Nanobody substitutions at a helical face of a HigB toxin

Target, a HigB family toxin from a type II toxin-antitoxin system of Pseudomonadota: MRLIGLGVLHEFCLKHAECKSWIECWISDVKASTWSSLNDLKLRYPSASILPDNIVIFNVKGNGYRLVVQVAIRAQTIAVTWAGTHAEYSRRKF

Starting nanobody: QVQLVETGGGSVQAGDSLTLSCAASERLSGFSAMGWYRQVPGKEREPVAALITSTNRKNYADSVEGRFTISRDNAKNTMYLRMSSLKPEDTAVYYCAALRPISDVRMDLYWGQGTQVTVSS

Folding the sequences together gives this model.
């Protein structure tokens, strides 16, 4: 999958250095993957939430952080739109 | 190897101002993000301020917003933290940090050695 929005992840990893290794593994997984559906993504990341409009929310480092993306399966592209703490996520509308 | 060196720490009274400097051994434009952390003994290192180099966007911890300002001088390869209205709870070792993407996947995070800030009531 092609990955865009890396600047969001870089800012997130500077603010939350404890997430760096998880994010690097996630980037590696996404770039190596050719998911044919959101179900394939869910099989790889069972704790991810699938929302309307192809929005996917990943749990980073258990329940401490959230990573929000938009997935375009036909384009084989994932766009990172937001990353932050669980508390910050709970206050936002996605 | 990237080196980051903090200067400007010291002992001050509550309400005083202090400016920290972080000199980098390389161009600041080579980093995607830069920032400041602080650590009190026995506690985890916590973020204080961050700056995104491409957009100059700045972010602050809630406890320092309105009091601290992150900035940079690209010509001097130096990042700054201007701290005003200092409180005893701002007492910590302050570290500068910089993040460089080294590939599509890997990121290198560099740390300074730290500078002590002590705020007396």
């Amino acid at each position: 999958m092609r990955l865009i929005g890396l600047g969001v992840l870089h800012e997130f990893c500077l603010k939350h250095a404890e997430c760096k290794s998880w994010i690097e593994c996630w980037i590696s997984d996404v770039k190596a993957s050719t998911w044919s559906s959101l179900n394939d993504l869910k099989l790889r990341y069972p704790s991810a939430s699938i929302l309307p409009d192809n929005i996917v929310i990943f749990n980073v480092k258990g329940n401490g952080y959230r990573l929000v993306v938009q997935v375009a399966i036909r384009a084989q592209t994932i766009a990172v739109t937001w990353a932050g703490t669980h508390a910050e996520y709970s206050r936002r509308k996605f | 190897q990237v080196q980051l060196v903090e200067t400007g720490g010291g002992s001050v009274q509550a309400g005083d101002s202090l400016t920290l400097s972080c000199a980098a051994s390389e161009r600041l434009s080579g980093f995607s993000a830069m920032g400041w952390y602080r650590q009190v003994p026995g506690k985890e290192r916590e973020p204080v301020a961050a700056l995104i180099t491409s957009t100059n966007r700045k972010n602050y911890a809630d406890s320092v917003e309105g009091r601290f300002t992150i900035s940079r001088d690209n010509a001097k390869n130096t990042m700054y933290l201007r701290m005003s209205s200092l409180k005893p709870e701002d007492t910590a070792v302050y570290y500068c940090a910089a993040l460089r993407p080294i590939s599509d996947v890997r990121m290198d995070l560099y740390w300074g050695q730290g500078t002590q800030v002590t705020v007396s009531s």

The site lay mainly on the toxin's helical stretch from Leu6 to Lys31. In the starting design, the nanobody's CDR1 met toxin His10 and Leu14, its CDR2 met Glu11, and its framework touched Leu14 and Lys15. CDR3 spread across the toxin from His10 to Lys31.

All structures and outcomes were computed rather than measured, with each change in binding reflecting how a model rated the predicted interface. Residues are numbered sequentially along each chain, not by an antibody scheme. Every substitution was in the nanobody, and each mutant was built from and compared with the best design so far, called the current lead.

1. Valine in place of Ser32 and leucine in place of Gly35, both in CDR1, were predicted to impair binding severely. Ser32 had hydrogen-bonded to toxin His10, which valine's side chain cannot do, and Gly35 had only grazed toxin Leu14, perhaps leaving little room for leucine. The mutant had no reliable docked structure, so both explanations remained conjecture.

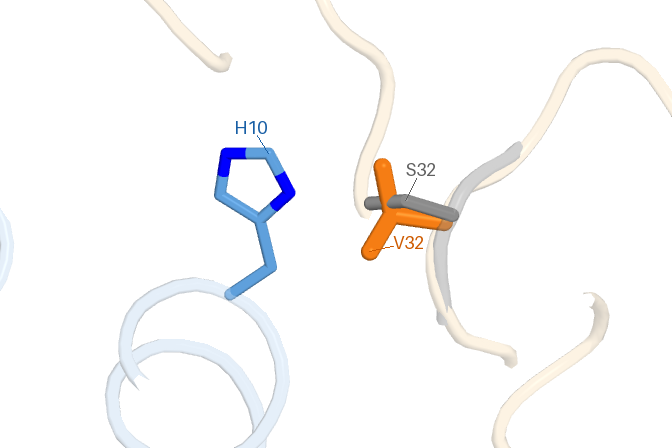
Valine in place of Ser32, overlaid on the earlier pose near toxin His10, with the old side chain gray, the new one orange and target residues blue. Dashes in these pictures mark polar contacts in a single prediction; a bond that most other predictions lack is treated as absent in the text.

2. Glutamate in place of Asp104, in CDR3, left predicted binding about the same. Both acids packed against toxin Lys31 and formed a salt bridge with it, so the extra methylene group added no new interaction. The starting design remained the current lead.

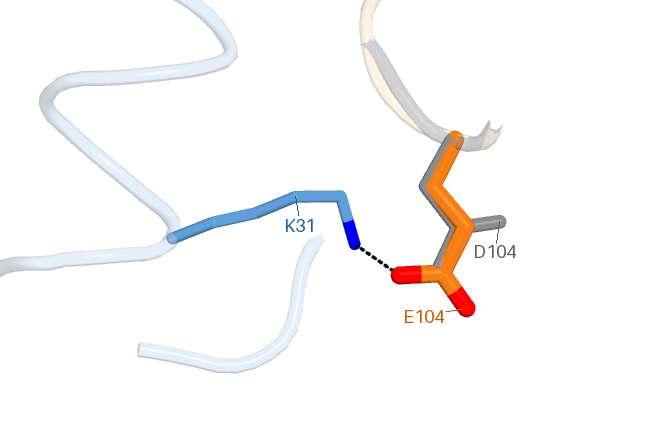
Glutamate in place of Asp104, with toxin Lys31.

3. A CDR3 mutant with tyrosine in place of Val105 and leucine in place of Arg106 scored below the current lead. Val105 had rested against toxin Glu24, Ile27 and Ser28, while Arg106 had formed a salt bridge with Glu24. Added bulk or lost charge could have been responsible, but the mutant's placement was too uncertain to tell.

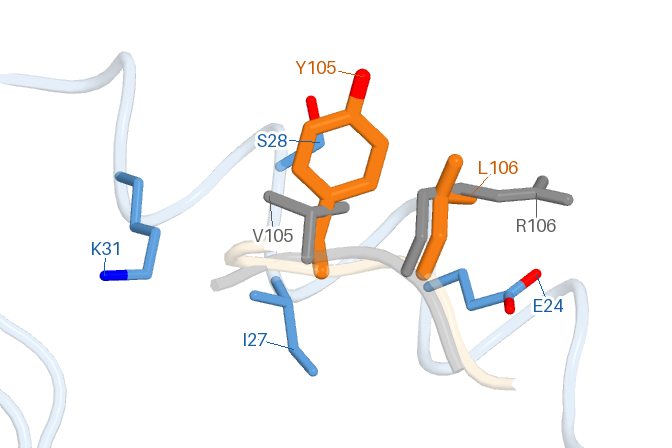
Tyrosine in place of Val105 and leucine in place of Arg106, with toxin Glu24, Ile27, Ser28 and Lys31.

4. Valine in place of Leu99 and tyrosine in place of Asp104, both in CDR3, were predicted to boost binding greatly. Val99 kept leucine's contacts with toxin His10 and Leu14 but no longer reached Cys13. Tyr104 gave up the salt bridge, instead packing against toxin Leu6, Ile27 and Lys31 and hydrogen-bonding to the backbone of Leu3. A ring tipped with a hydroxyl plausibly suited this greasy patch with its polar edge, although the two substitutions were not separated here. Both were carried forward.

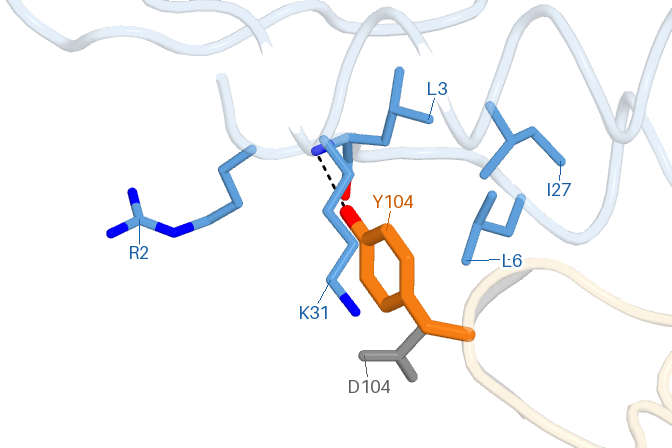
Tyrosine in place of Asp104, with toxin Arg2, Leu3, Leu6, Ile27 and Lys31.

5. With isoleucine in place of Met107, in CDR3, the nanobody was predicted to bind worse. Both side chains packed on toxin His10, Cys13 and Lys20. However, the backbone of Met107 had hydrogen-bonded to toxin Lys20 and Glu24, and Ile107 kept only the bond to Glu24. Branching close to the main chain may have shifted the loop.

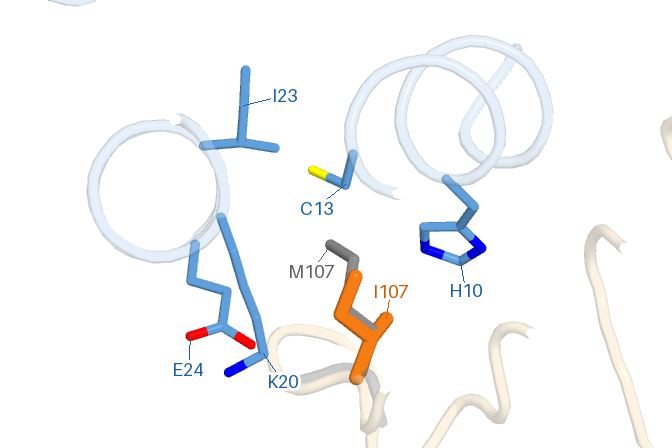
Isoleucine in place of Met107, with toxin His10, Cys13, Lys20, Ile23 and Glu24.

6. Glutamate in place of Ser32, in CDR1, together with valine in place of Ile52, in CDR2, was predicted to improve binding. Like serine, Glu32 packed on and hydrogen-bonded to toxin His10. The smaller Val52 stayed on toxin Glu11 but let go of Gly7 and Val8. Elsewhere, nanobody Leu109 reached toxin Leu14, while nanobody Ala33 and Ala50 lost contacts. These exchanges offered no clear explanation for the gain. The double mutant became the current lead.

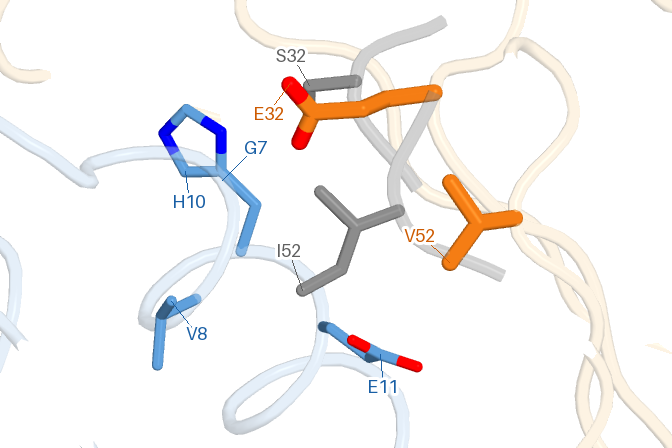
Valine in place of Ile52 and glutamate in place of Ser32, with toxin Gly7, Val8, His10 and Glu11.

7. Serine in place of Glu32 and leucine in place of Val99, both restoring starting residues, scored far below the current lead. Ser32 still hydrogen-bonded to toxin His10. Leu99 again touched toxin Cys13, while nanobody Leu109 lost toxin Leu14. The larger residue at 99 may have displaced its neighbours, though the serine could also have contributed.

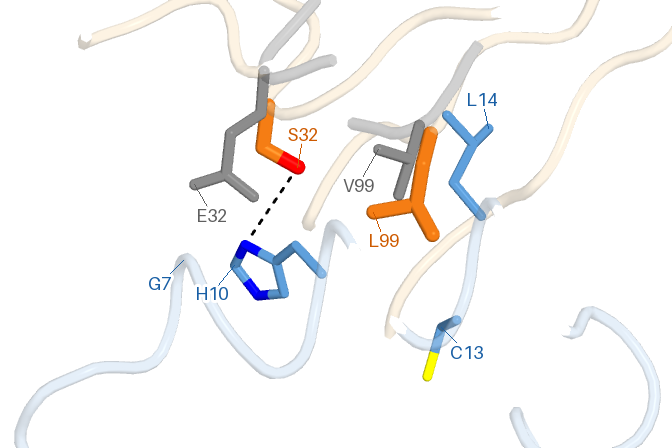
Leucine in place of Val99 and serine in place of Glu32, with toxin Gly7, His10, Cys13 and Leu14.

8. Isoleucine in place of Val99 and serine in place of Pro101, both in CDR3, were predicted to diminish binding sharply. As with leucine, Ile99 reached toxin Cys13 and nanobody Leu109 came away from toxin Leu14. Ser101 traded proline's packing on toxin His10 for a hydrogen bond, while nanobody Glu32 lost its own bond to that histidine. Crowding at 99 and a looser loop without proline were both plausible causes.

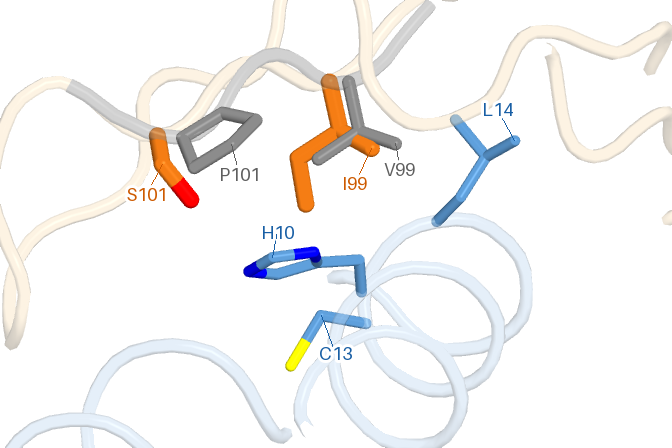
Isoleucine in place of Val99 and serine in place of Pro101, with toxin His10, Cys13 and Leu14.

9. The mutant with phenylalanine in place of Val105 was predicted to bind far worse. The ring still met toxin Ile27 and Ser28, but it left Glu24 and touched Lys31 instead. This stretch of helix seemed to suit a compact side chain, in keeping with the earlier mutant that carried tyrosine here.

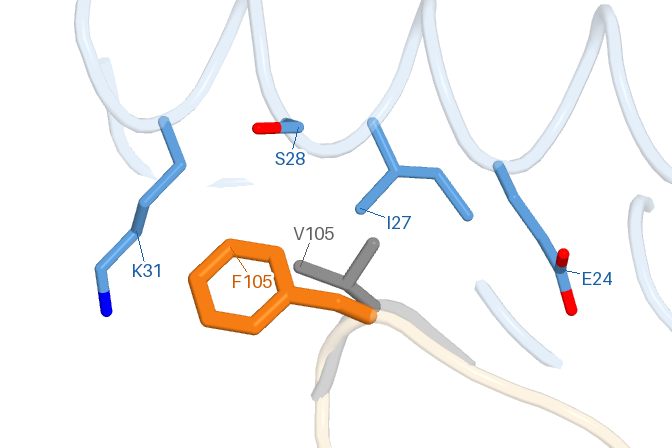
Phenylalanine in place of Val105, with toxin Glu24, Ile27, Ser28 and Lys31.

10. Serine in place of Glu32, combined with glutamate in place of Tyr104, was predicted to impair binding. Ser32 preserved the hydrogen bond to toxin His10. Glu104 formed a salt bridge with toxin Lys31 but lacked tyrosine's contacts with Leu3, Leu6 and Ile27. An exposed charge pair was probably poor compensation, although the change at 32 could have shared in the loss.

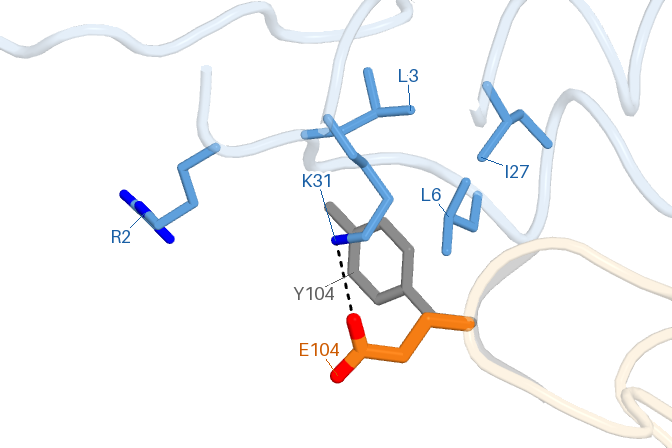
Glutamate in place of Tyr104, with toxin Arg2, Leu3, Leu6, Ile27 and Lys31.

11. Arginine in place of Leu109, in CDR3, scored far below the current lead and gave no dependable pose. Leucine had nestled among toxin Cys13, Leu14, Ala17 and Lys20. A long, positively charged side chain was presumably ill suited to a largely nonpolar patch bordered by a lysine.

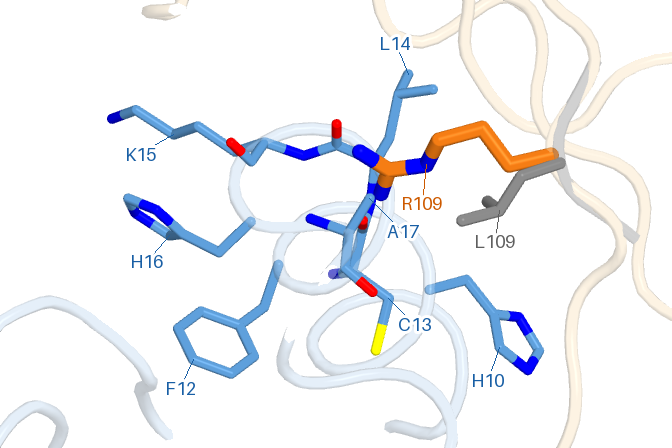
Arginine in place of Leu109, overlaid on the earlier pose, with toxin His10 and Phe12 through Ala17.

12. With alanine in place of Val99 and tryptophan in place of Tyr104, the nanobody was predicted to bind worse. Ala99 still touched toxin His10 and Leu14. Trp104 packed on toxin Lys31 and hydrogen-bonded to it through its own backbone, but missed Leu3, Leu6 and Ile27. Nanobody Glu32 also lost its bond to toxin His10. A larger ring did not reproduce tyrosine's fit, though alanine may also have left a gap.

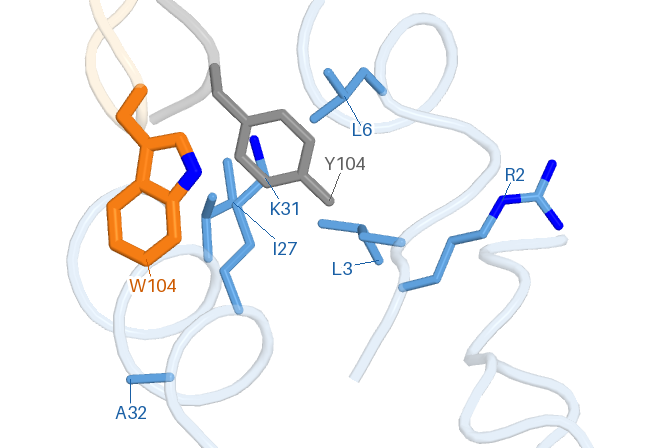
Tryptophan in place of Tyr104, with toxin Arg2, Leu3, Leu6, Ile27, Lys31 and Ala32.

13. Valine in place of Ala97, at the base of CDR3, was predicted to boost binding. Alanine had hardly reached toxin Leu14, whereas valine packed against it. In the framework, nanobody Tyr37 gained hydrogen bonds to the backbone of toxin His16 and Ala17, and in CDR2, Ala50 met toxin Lys15. Filling a small hydrophobic gap apparently seated this region more snugly. Val97 joined the current lead.

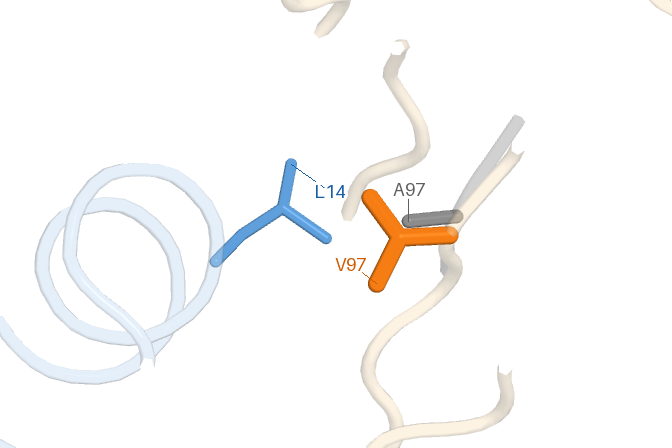
Valine in place of Ala97, with toxin Leu14.

14. Glycine in place of Asp108 and valine in place of Leu109, both in CDR3, were predicted to diminish binding greatly, and the mutant could not be placed with confidence. Asp108 had merely brushed toxin Lys20, while Leu109 had packed on toxin Leu14, Ala17 and Lys20. Valine may have been too short to span that patch, or glycine may have made the loop too flexible.

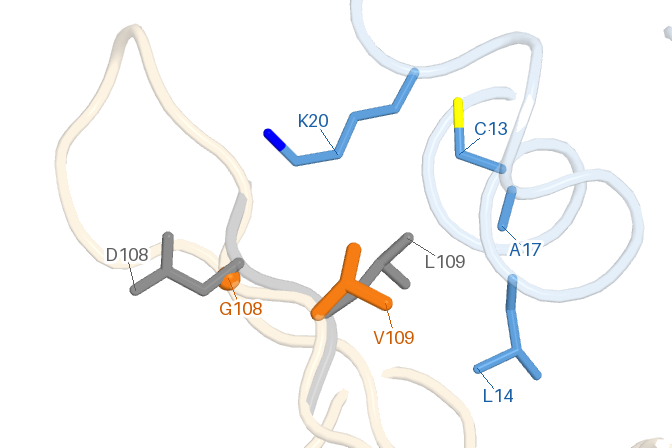
Valine in place of Leu109 and glycine in place of Asp108, overlaid on the earlier pose, with toxin Cys13, Leu14, Ala17 and Lys20.

15. Isoleucine in place of Gly35, in CDR1, with lysine in place of Met107, in CDR3, scored far below the current lead. No trustworthy pose emerged. Lysine would have put a positive charge where methionine had packed on toxin His10, Cys13 and Lys20, and isoleucine would have added bulk beside toxin Leu14. Either could have spoiled the fit.

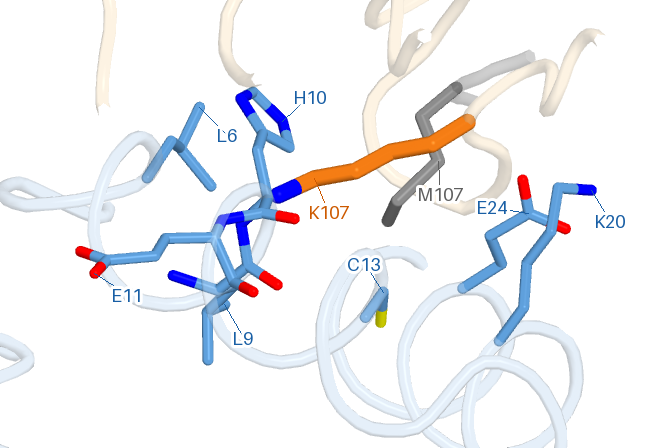
Lysine in place of Met107, overlaid on the earlier pose, with toxin residues including His10, Cys13, Lys20 and Glu24.

16. Glutamate in place of Pro101 was predicted to impair binding severely. It still packed on toxin His10, but hydrogen bonds disappeared across the interface: from nanobody Glu32 to toxin His10, from nanobody Asn59 to toxin Glu11, and from nanobody Tyr37 to the backbone of toxin Ala17. As with serine at this position, losing proline's rigidity may have disturbed the surrounding geometry.

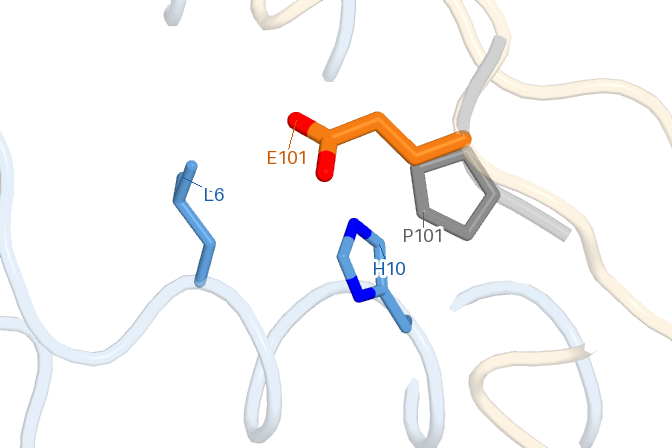
Glutamate in place of Pro101, with toxin Leu6 and His10.

17. A mutant with valine in place of Glu32, in CDR1, and threonine in place of Arg106, in CDR3, was predicted to bind far worse. Val32 touched toxin His10 without hydrogen-bonding to it. Thr106 packed on toxin Glu24, as arginine had in the current lead, but offered no opposite charge. Nanobody Leu109 also lost toxin Leu14. The missing hydrogen bond was a likely contributor, though neither substitution was tested alone.

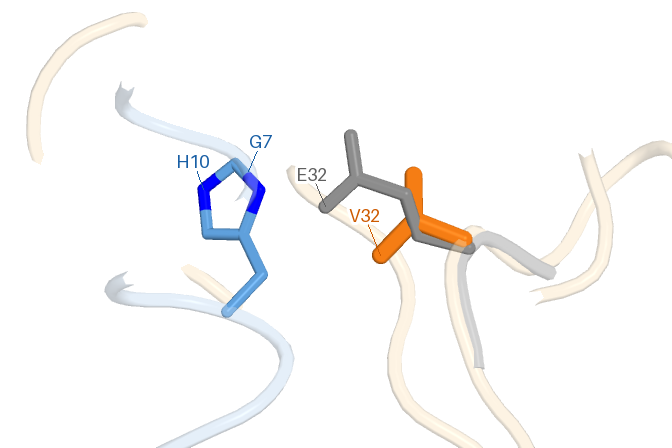
Valine in place of Glu32, with toxin Gly7 and His10.

18. Isoleucine in place of Val97 scored about level with the current lead. It packed on toxin Leu14 as valine had, while nanobody Leu109 lost its contact with that residue. The extra carbon seemed to be tolerated without adding anything, and valine was retained.

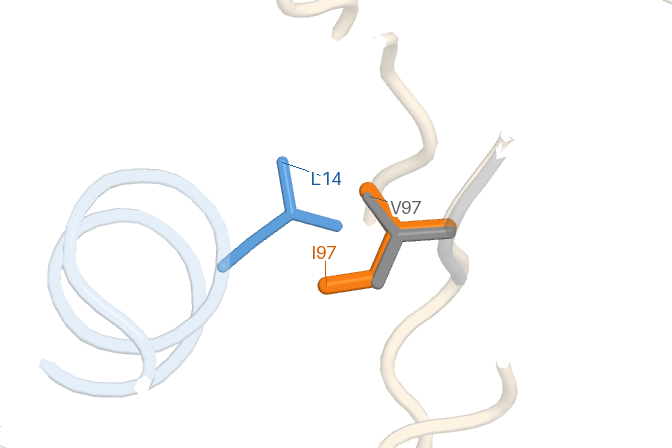
Isoleucine in place of Val97, with toxin Leu14.

19. Leucine in place of Tyr104 was predicted to diminish binding sharply. It touched only toxin Lys31, losing the packing on Leu6 and Ile27 and the hydrogen bond to the Leu3 backbone. This single substitution indicated that hydrophobicity alone was insufficient, and that tyrosine's reach and hydroxyl probably mattered.

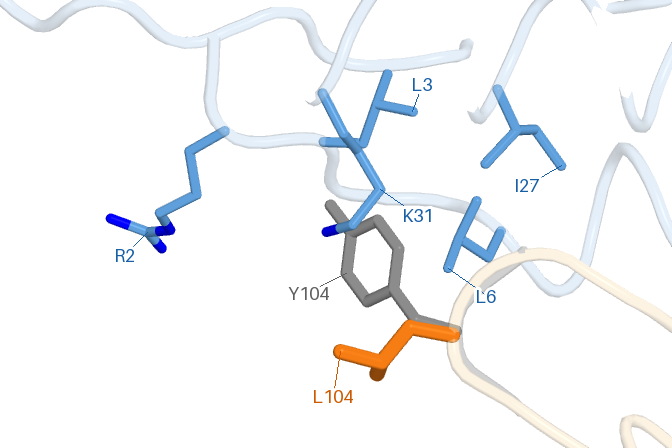
Leucine in place of Tyr104, with toxin Arg2, Leu3, Leu6, Ile27 and Lys31.

The best design overall was mutant 13, which carried Glu32, Val52, Val97, Val99 and Tyr104. It scored far above the starting nanobody, and its interface was predicted with confidence.

Final nanobody: QVQLVETGGGSVQAGDSLTLSCAASERLSGFEAMGWYRQVPGKEREPVAALVTSTNRKNYADSVEGRFTISRDNAKNTMYLRMSSLKPEDTAVYYCVAVRPISYVRMDLYWGQGTQVTVSS

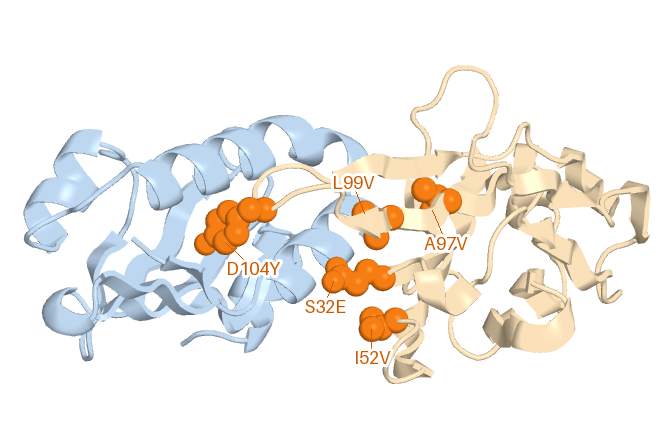
The whole final complex, with the toxin pale blue, the nanobody pale orange and side chains that differ from the start as orange spheres.

For this target, the predictions favored close, well-sized packing around toxin Leu14: valine or isoleucine at nanobody position 97, valine at 99 and leucine at 109. They favored tyrosine at 104, bridging toxin Leu3, Leu6, Ile27 and Lys31, with a compact valine at 105 and an unbranched methionine at 107. Toxin His10 was best served by a rigid proline at 101 and a hydrogen-bonding side chain such as glutamate at 32. Nanobody Tyr37, bonded to the toxin backbone from Leu14 to Ala17, and nanobody Arg57 and Asn59, paired with toxin Glu11, also supported the modelled interface but were never varied.

The clearest things to avoid, each predicted to impair binding on its own, were glutamate at 101, leucine at 104, phenylalanine at 105, isoleucine at 107 and arginine at 109. Evidence from paired substitutions, and therefore less certain, also argued against bulk at 35, residues larger than valine at 99, valine at 32 or 109, lysine at 107 and replacing Arg106. Overall, the predictions favored side chains that fitted without unsettling their neighbours over those that were simply larger.